# Minibinder substitutions against a Bacillus pyridoxamine 5'-phosphate oxidase family protein

A phenylalanine on a helix near the target's N terminus lies amid the binding site, with glutamates farther along that helix and the C-terminal tail nearby. The target is a pyridoxamine 5'-phosphate oxidase family protein from an unclassified member of the Bacillus cereus group, and the binder is a helical miniprotein of 81 residues. All structures and binding changes here are computed, reflecting a model's assessment of each variant's interface rather than any measurement.

Target sequence: MDLNYVFSESLEMANRSTVTMLGSVDEGKFPNIKAVLKLESQGIKKFWFNTNTSSKRIQQYKDNPKACLYFLESEKYVGLMLIGNMEIIKDRELKAKLWRSSFEEYYPMGIDDPEYSILCFTSLKGKYYDGTKNIDFSFDI

Starting binder: NNAELVARAKRHVKQLQKLLKEPNVDIELAKIYLMGAEYLLKEGKKREGSLTPEQRKTVETLSKTAKKLRKEVERKKKEQQ

Predicted complex (target, then binder):
Amino acid sequence: MDLNYVFSESLEMANRSTVTMLGSVDEGKFPNIKAVLKLESQGIKKFWFNTNTSSKRIQQYKDNPKACLYFLESEKYVGLMLIGNMEIIKDRELKAKLWRSSFEEYYPMGIDDPEYSILCFTSLKGKYYDGTKNIDFSFDI
Amino acid sequence: NNAELVARAKRHVKQLQKLLKEPNVDIELAKIYLMGAEYLLKEGKKREGSLTPEQRKTVETLSKTAKKLRKEVERKKKEQQ
Repeated sequence: MDLNYVFSESLEMANRSTVTMLGSVDEGKFPNIKAVLKLESQGIKKFWFNTNTSSKRIQQYKDNPKACLYFLESEKYVGLMLIGNMEIIKDRELKAKLWRSSFEEYYPMGIDDPEYSILCFTSLKGKYYDGTKNIDFSFDI
Repeated sequence: NNAELVARAKRHVKQLQKLLKEPNVDIELAKIYLMGAEYLLKEGKKREGSLTPEQRKTVETLSKTAKKLRKEVERKKKEQQ
């Protein structure tokens, strides 16, 4: 499986995704997974997500920033796992840029609502699945 | 479909161009977009006979651009080492 092909398909999969499966590590060192709204991405290197500040993921990533993302195209039997670190974004200007009008229903105080939180995932490596075939990749290329 | 392939290639080239204008280029991200674009453009050339004249011209133009951008990515990579 050619790496150029893997990057081409991974870029499209990430671009089309609206909901992403986020992996986190809980206090007992067990993996947790939750579906979270994807707001923006830069290739397959950076992703921004919205979540509630009171969500368990916020505390889990504060305690352990190690994370993964998973994208599934079930109709094509294709998957993408990205492994990296999660950061909780404090920058108000970036939070404002990522704000959507639909968020008013959930965050009545707007961008300054204490429950409005943004996560930024940075990829270190990944794995591409196509049927029974798979390939590990890194960005040190 | 051919239109989608060409649109995807154009998007990757545009993102790569934007990245290369930044003061501190993320070389890893630039290479991801470059390699993704190169795959799609190679596939576009293989589909030559089924492309519209406009699509063929776009693939040709983007291919020439990608070659120049590859050289620029490699140059910037060396500058950051």

Substitutions always refer to the binder, and each mutant is built on and compared with the best design so far.

## 1. p.Gly36Leu

Binder Gly36, in helix 2, only grazes target Asn4, Phe7, Ser8 and Leu11. With leucine there, predicted affinity decreases sharply, and the starting design stays. The mutant has no reliable docked position. The helices probably pass too close here to admit such a large side chain.

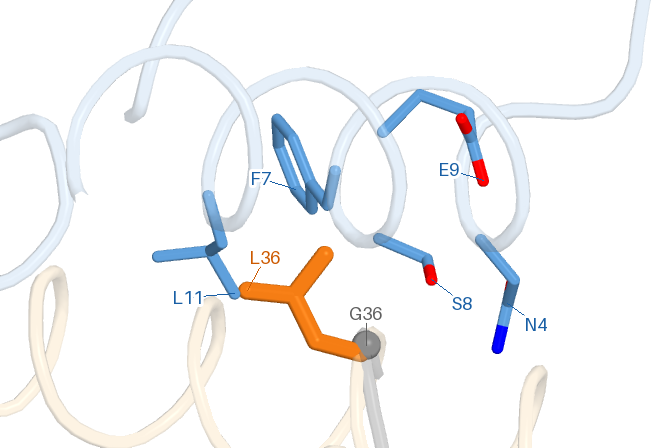
p.Gly36Leu overlaid on the earlier pose near target Asn4, Phe7, Ser8 and Leu11, with the old side chain gray, the new one orange and target residues blue. Here and below, any dashes link polar atoms that lie close in one sampled model; some don't hold up in repeat predictions, and the text doesn't count them.

## 2. p.Leu29Lys/p.Glu38Gln/p.Tyr39Phe

In binder helix 2, Leu29 rests against target Gln42 and Lys45, Glu38 brushes target Asn4, and Tyr39 lies along target Asn4, Tyr5 and Ser8. The mutant ranks far worse and is dropped. Its placement is uncertain. A new lysine beside target Lys45 could be repelled, and the tyrosine hydroxyl may be missed, but no single substitution can be blamed.

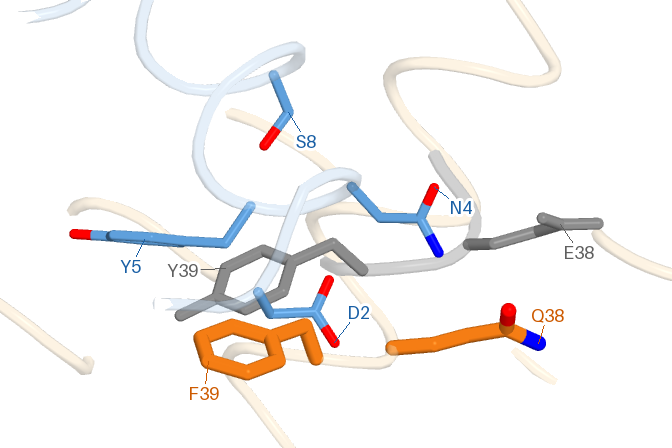
p.Tyr39Phe and p.Glu38Gln with target Asp2, Asn4, Tyr5 and Ser8.

## 3. p.Arg11His

From helix 1, binder Arg11 forms a salt bridge with target Glu12. The histidine mutant is predicted to bind much more weakly, so arginine stays. No dependable pose emerges. Histidine is shorter and mostly neutral, which likely makes it a poor partner for the carboxylate.

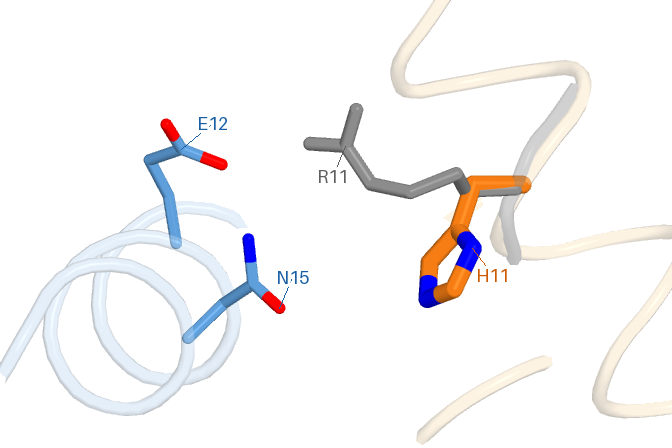
p.Arg11His superimposed on the earlier pose, beside target Glu12 and Asn15.

## 4. p.Glu28Arg

Binder Glu28, early in helix 2, pairs with target Lys45 and leans on target Phe139. Reversing its charge is predicted to destabilize the complex severely, and the substitution is discarded. The model cannot place this binder with confidence, plausibly because arginine brings a bulky positive group up against target Lys45.

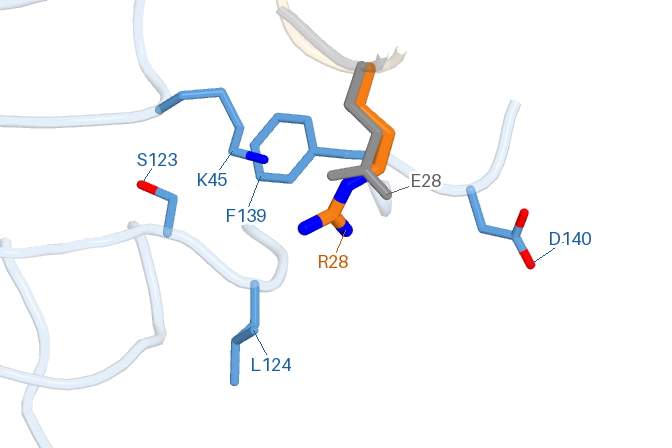
p.Glu28Arg laid over the earlier pose, near target Lys45, Phe139 and Asp140.

## 5. p.Arg11Ala/p.Tyr33Gln/p.Leu40Gln

Binder Arg11 bridges to target Glu12. In helix 2, Tyr33 touches target Leu11 and Gly43 and hydrogen-bonds to the glycine's backbone, while Leu40 skims target Ser8. This mutant underperforms in silico, leaving the starting design in place. It lacks a trustworthy pose. Removing both a charge pair and an aromatic surface could explain that, though their effects cannot be separated.

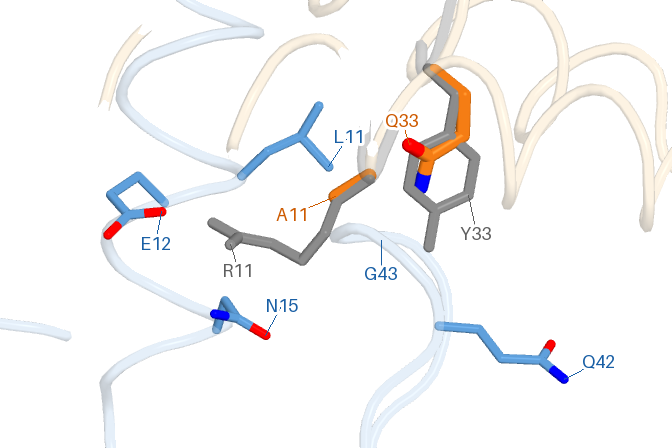
p.Tyr33Gln and p.Arg11Ala overlaid on the earlier pose, with target Leu11, Glu12, Gln42 and Gly43.

## 6. p.Ile32Met

Binder Ile32, in helix 2, sits in a largely hydrophobic patch made by target Phe7, Leu11, Ile44, Lys45 and Phe139. Predicted affinity increases with methionine, and this becomes the best design so far.

Met32 keeps target Phe7, Ile44 and Phe139, gives up Leu11 and Lys45, and reaches Ile141. Its longer, flexible chain probably fits better toward the target's tail. The gain comes even though binder Arg8 loses its salt bridge to target Glu12 and binder Tyr39 loses contact with target Ser8.

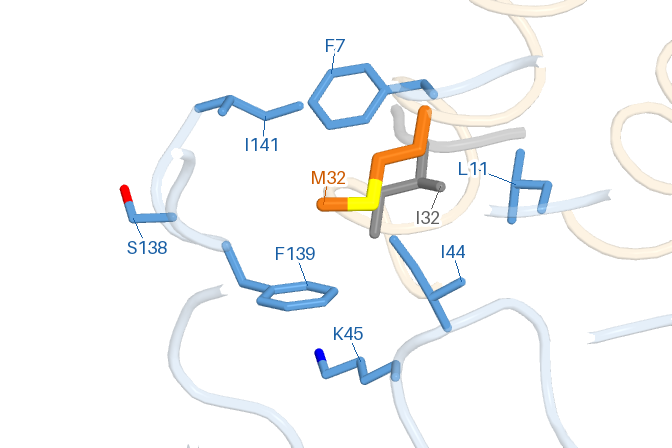
p.Ile32Met among target Phe7, Leu11, Ile44, Lys45, Phe139 and Ile141.

## 7. p.Tyr39Leu

Binder Tyr39 now lies against target Asn4 and Tyr5. Leucine ranks much worse and is not kept. With no reliable pose to inspect, one can only infer that a broad ring with a polar tip suits this partly polar surface better than a branched aliphatic group.

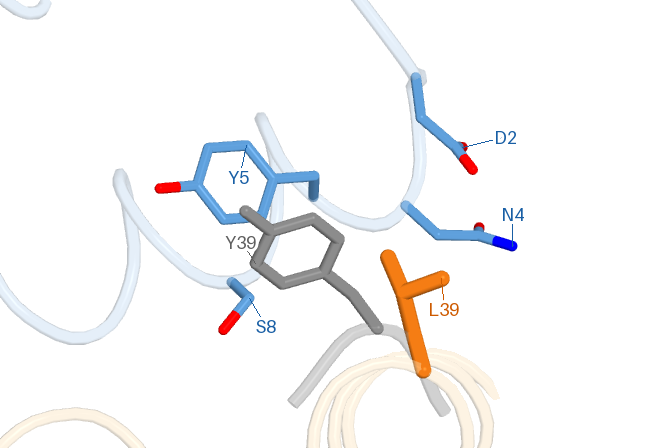
p.Tyr39Leu next to target Asp2, Asn4, Tyr5 and Ser8.

## 8. p.Arg8Met

Binder Arg8, in helix 1, hydrogen-bonds to the side chain and backbone of target Ser8, pairs with Glu9 and rests on Glu12. Methionine brings a steep decrease in predicted affinity, so arginine remains. The docking becomes uncertain. Methionine offers length without charge, which probably leaves the target's glutamates short of a partner.

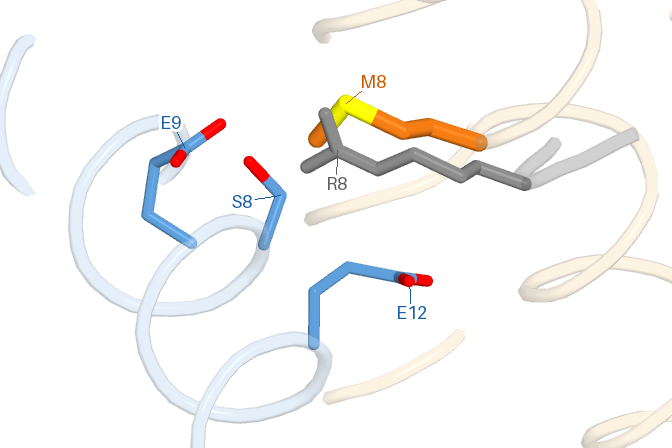
p.Arg8Met facing target Ser8, Glu9 and Glu12.

## 9. p.Glu28Pro

Binder Glu28 still has its salt bridge to target Lys45 and its contact with target Phe139. The proline mutant is predicted to bind far more tightly and takes over as the best design so far.

Pro28 keeps the Phe139 contact, while target Lys45 loses its salt bridges to both this position and binder Asp26. Those pairs are evidently dispensable in the model. Proline is often comfortable in a helix's first turn, and may stiffen helix 2 while offering the phenylalanine a nonpolar ring.

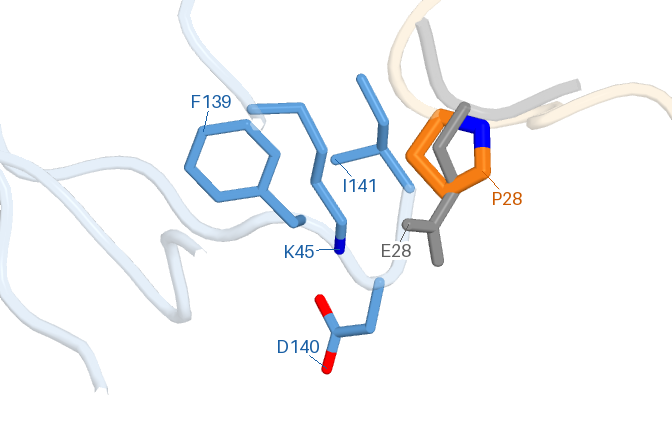
p.Glu28Pro with target Lys45, Phe139, Asp140 and Ile141.

## 10. p.Leu29Phe

Binder Leu29 lies on target Gln42 and Lys45. Phenylalanine underperforms by a wide margin in silico, and leucine is retained.

Phe29 adds contact with target Gly43, and binder Asp26 pairs with target Lys45 again. However, binder Met32 loses target Ile141, and binder Tyr33 no longer rests on Gly43. The larger ring seems to gain its contacts by displacing its neighbors.

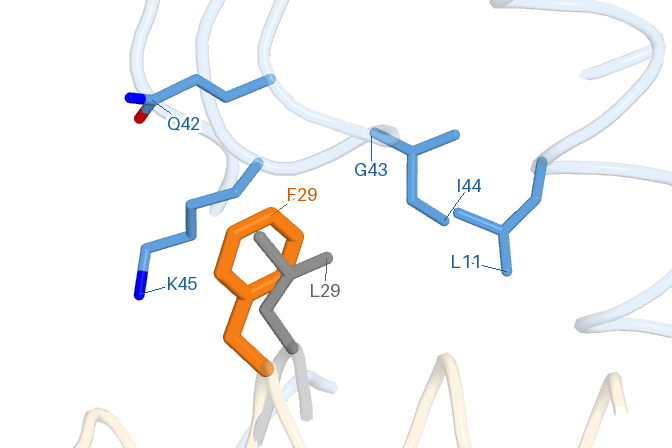
p.Leu29Phe against target Gln42, Gly43, Ile44 and Lys45.

## 11. p.Met35Ile

Binder Met35, in helix 2, covers target Leu3, Asn4 and Phe7, with a backbone hydrogen bond to Asn4. Isoleucine is predicted to destabilize the complex greatly and is set aside. No convincing pose is found. Branching right beside the backbone may crowd the target helix while giving less reach across Phe7.

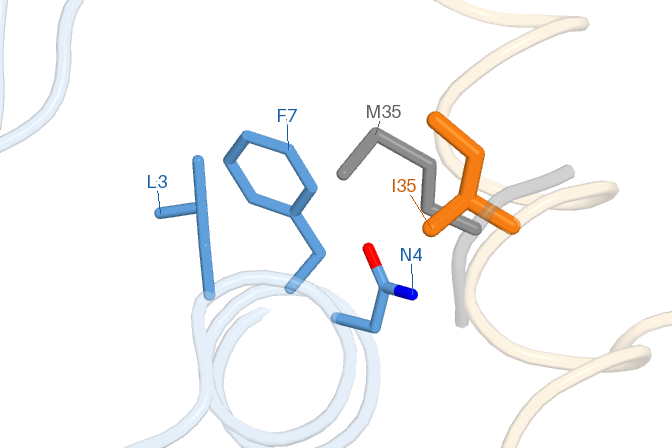
p.Met35Ile beside target Leu3, Asn4 and Phe7.

## 12. p.His12Arg

Binder His12, in helix 1, touches target Leu11. The arginine mutant ranks far worse, so histidine stays.

Arg12 keeps that contact, and both it and binder Arg8 form salt bridges with target Glu12. An unfavorable approach of binder Glu4 to that glutamate also disappears. Yet Arg8 loses its hydrogen bond to the target Ser8 backbone, and binder Met32 loses target Ile141. The better charge pairing may come at the cost of overall fit.

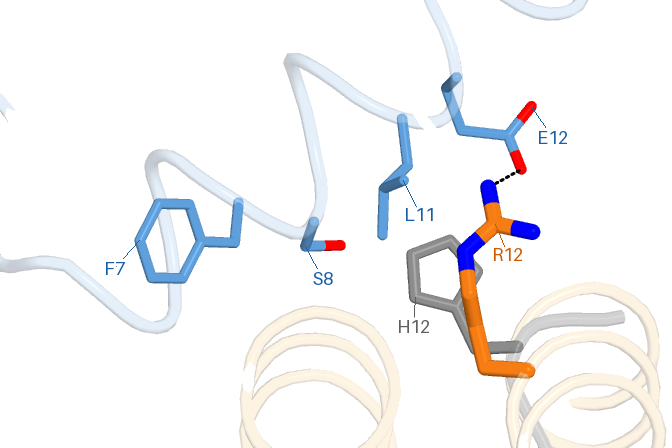
p.His12Arg near target Phe7, Ser8, Leu11 and Glu12.

## 13. p.Pro28Glu/p.Met32Ile/p.Thr65Ile

Binder Pro28 touches target Phe139, and Met32 nestles among target Phe7, Ile44, Phe137, Phe139 and Ile141. Thr65, in binder helix 3, has no lasting target contact. Predicted binding is much weaker, and the mutant is abandoned.

Salt bridges return from binder Asp26 and Glu28 to target Lys45, and from binder Arg8 to target Glu12. Ile32 regains target Leu11 and Lys45 but misses Phe137 and Ile141, while Ile65 stays off the interface. Undoing two earlier gains probably explains the result, although an effect of Ile65 cannot be excluded.

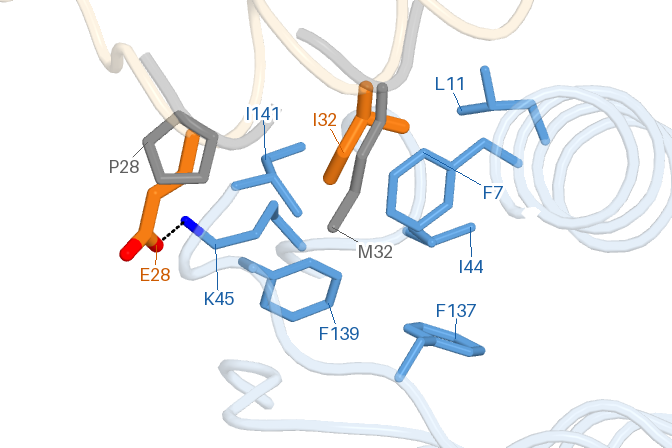
p.Met32Ile and p.Pro28Glu with target Phe7, Ile44, Lys45, Phe137, Phe139 and Ile141.

## 14. p.Leu19Ser

Binder Leu19, in helix 1, makes only glancing contact with target Gln42. With serine, predicted affinity decreases markedly, and leucine is kept. Ser19 has no persistent target contact, but so small a loss hardly explains the outcome. Leucine may help hold the binder's own helices together.

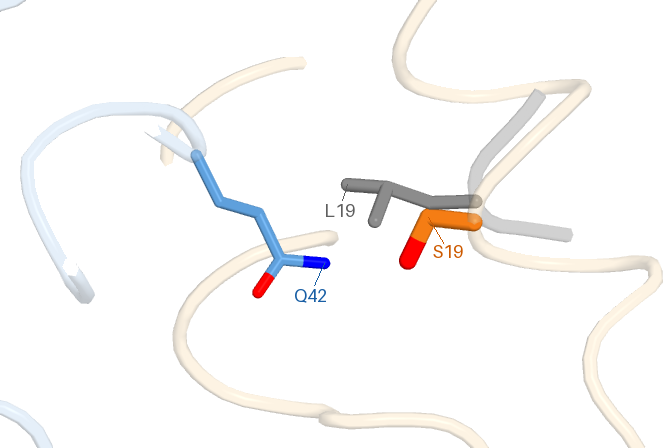
p.Leu19Ser and target Gln42.

## 15. p.Arg8Lys/p.Met35Phe/p.Gly36Ala

Binder Arg8 engages target Ser8, Glu9 and Glu12. Binder Met35 covers target Leu3, Asn4 and Phe7, and Gly36 just brushes target Asn4, Phe7 and Ser8. The mutant outperforms the best design so far in silico, and all three substitutions are carried forward.

Lys8 keeps the Glu9 salt bridge and Glu12 contact without the hydrogen bonds to Ser8. Phe35 rests on Asn4 and Phe7, and Ala36 fits against Phe7 and Ser8. Binder His12 now hydrogen-bonds to target Ser8 and touches Glu12, while binder Leu19 settles on target Gln42 and Leu29 leaves target Lys45. A methyl group may fill a gap too narrow for leucine, but the credit cannot be assigned to any one substitution.

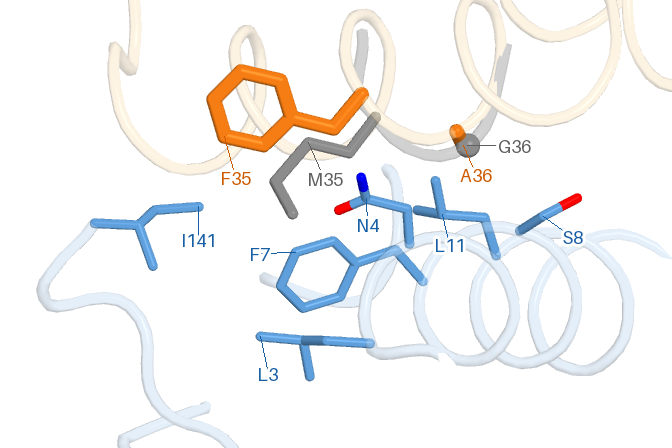
p.Met35Phe and p.Gly36Ala opposite target Leu3, Asn4, Phe7, Ser8 and Leu11.

## 16. p.Lys8Tyr

Binder Lys8 pairs with target Glu9 and lies against Glu12. Tyrosine is predicted to bind far more weakly, so lysine stays.

Tyr8 still touches Glu12 but cannot form the salt bridge. Binder Met32 gains target Leu11 and binder Tyr33 hydrogen-bonds to the target Gly43 backbone, while binder His12, Leu19 and Leu29 lose packing against target Ser8, Gln42 and Gly43, respectively. As with methionine, the missing positive charge is the likely cause.

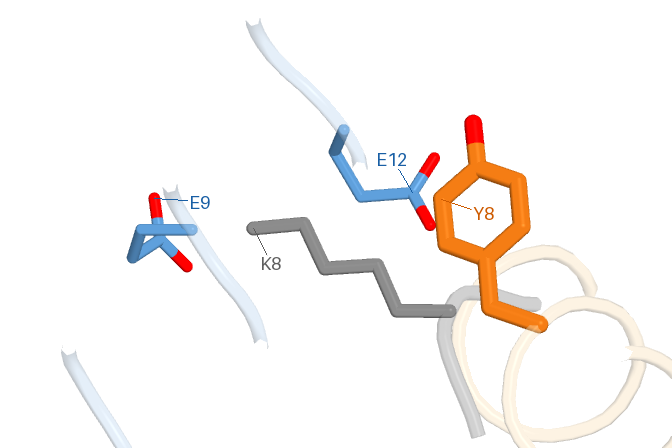
p.Lys8Tyr beside target Glu9 and Glu12.

## The resulting design

The best design overall is mutant 15, which carries p.Arg8Lys/p.Glu28Pro/p.Ile32Met/p.Met35Phe/p.Gly36Ala relative to the start. It ranks far better than the starting binder, and its interface is predicted with confidence.

Final binder: NNAELVAKAKRHVKQLQKLLKEPNVDIPLAKMYLFAAEYLLKEGKKREGSLTPEQRKTVETLSKTAKKLRKEVERKKKEQQ

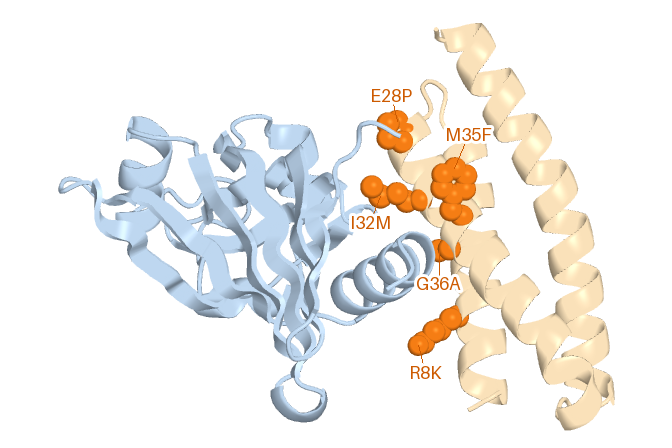
The final complex, with the target pale blue, the binder pale orange and side chains that differ from the start as orange spheres.

## What the target wants from a binder

The predictions favor a closely fitted, mostly nonpolar face on binder helix 2. At its center, a flexible methionine at position 32 reaches target Phe7, Ile44, Phe137, Phe139 and Ile141. Proline at 28 meets target Phe139, and binder Lys31 hydrogen-bonds to the backbone of target Ile141. Phenylalanine at 35 and alanine at 36, tested only together and alongside Lys8, cover target Phe7. Leucine at 29 and tyrosines at 33 and 39 complete the face.

On binder helix 1, the predictions favor long, positive side chains facing target Glu9 and Glu12: lysine or arginine at 8, and arginine at 11. Histidine at 12 and leucine at 19 are worth keeping.

They disfavor neutral residues at binder positions 8 and 11, arginine at 12 or 28, serine at 19, added bulk at 29, isoleucine at 35, and leucine at 36 or 39. Extra salt bridges, particularly to target Lys45, appear to be a poor trade when they cost packing against the target's hydrophobic tail.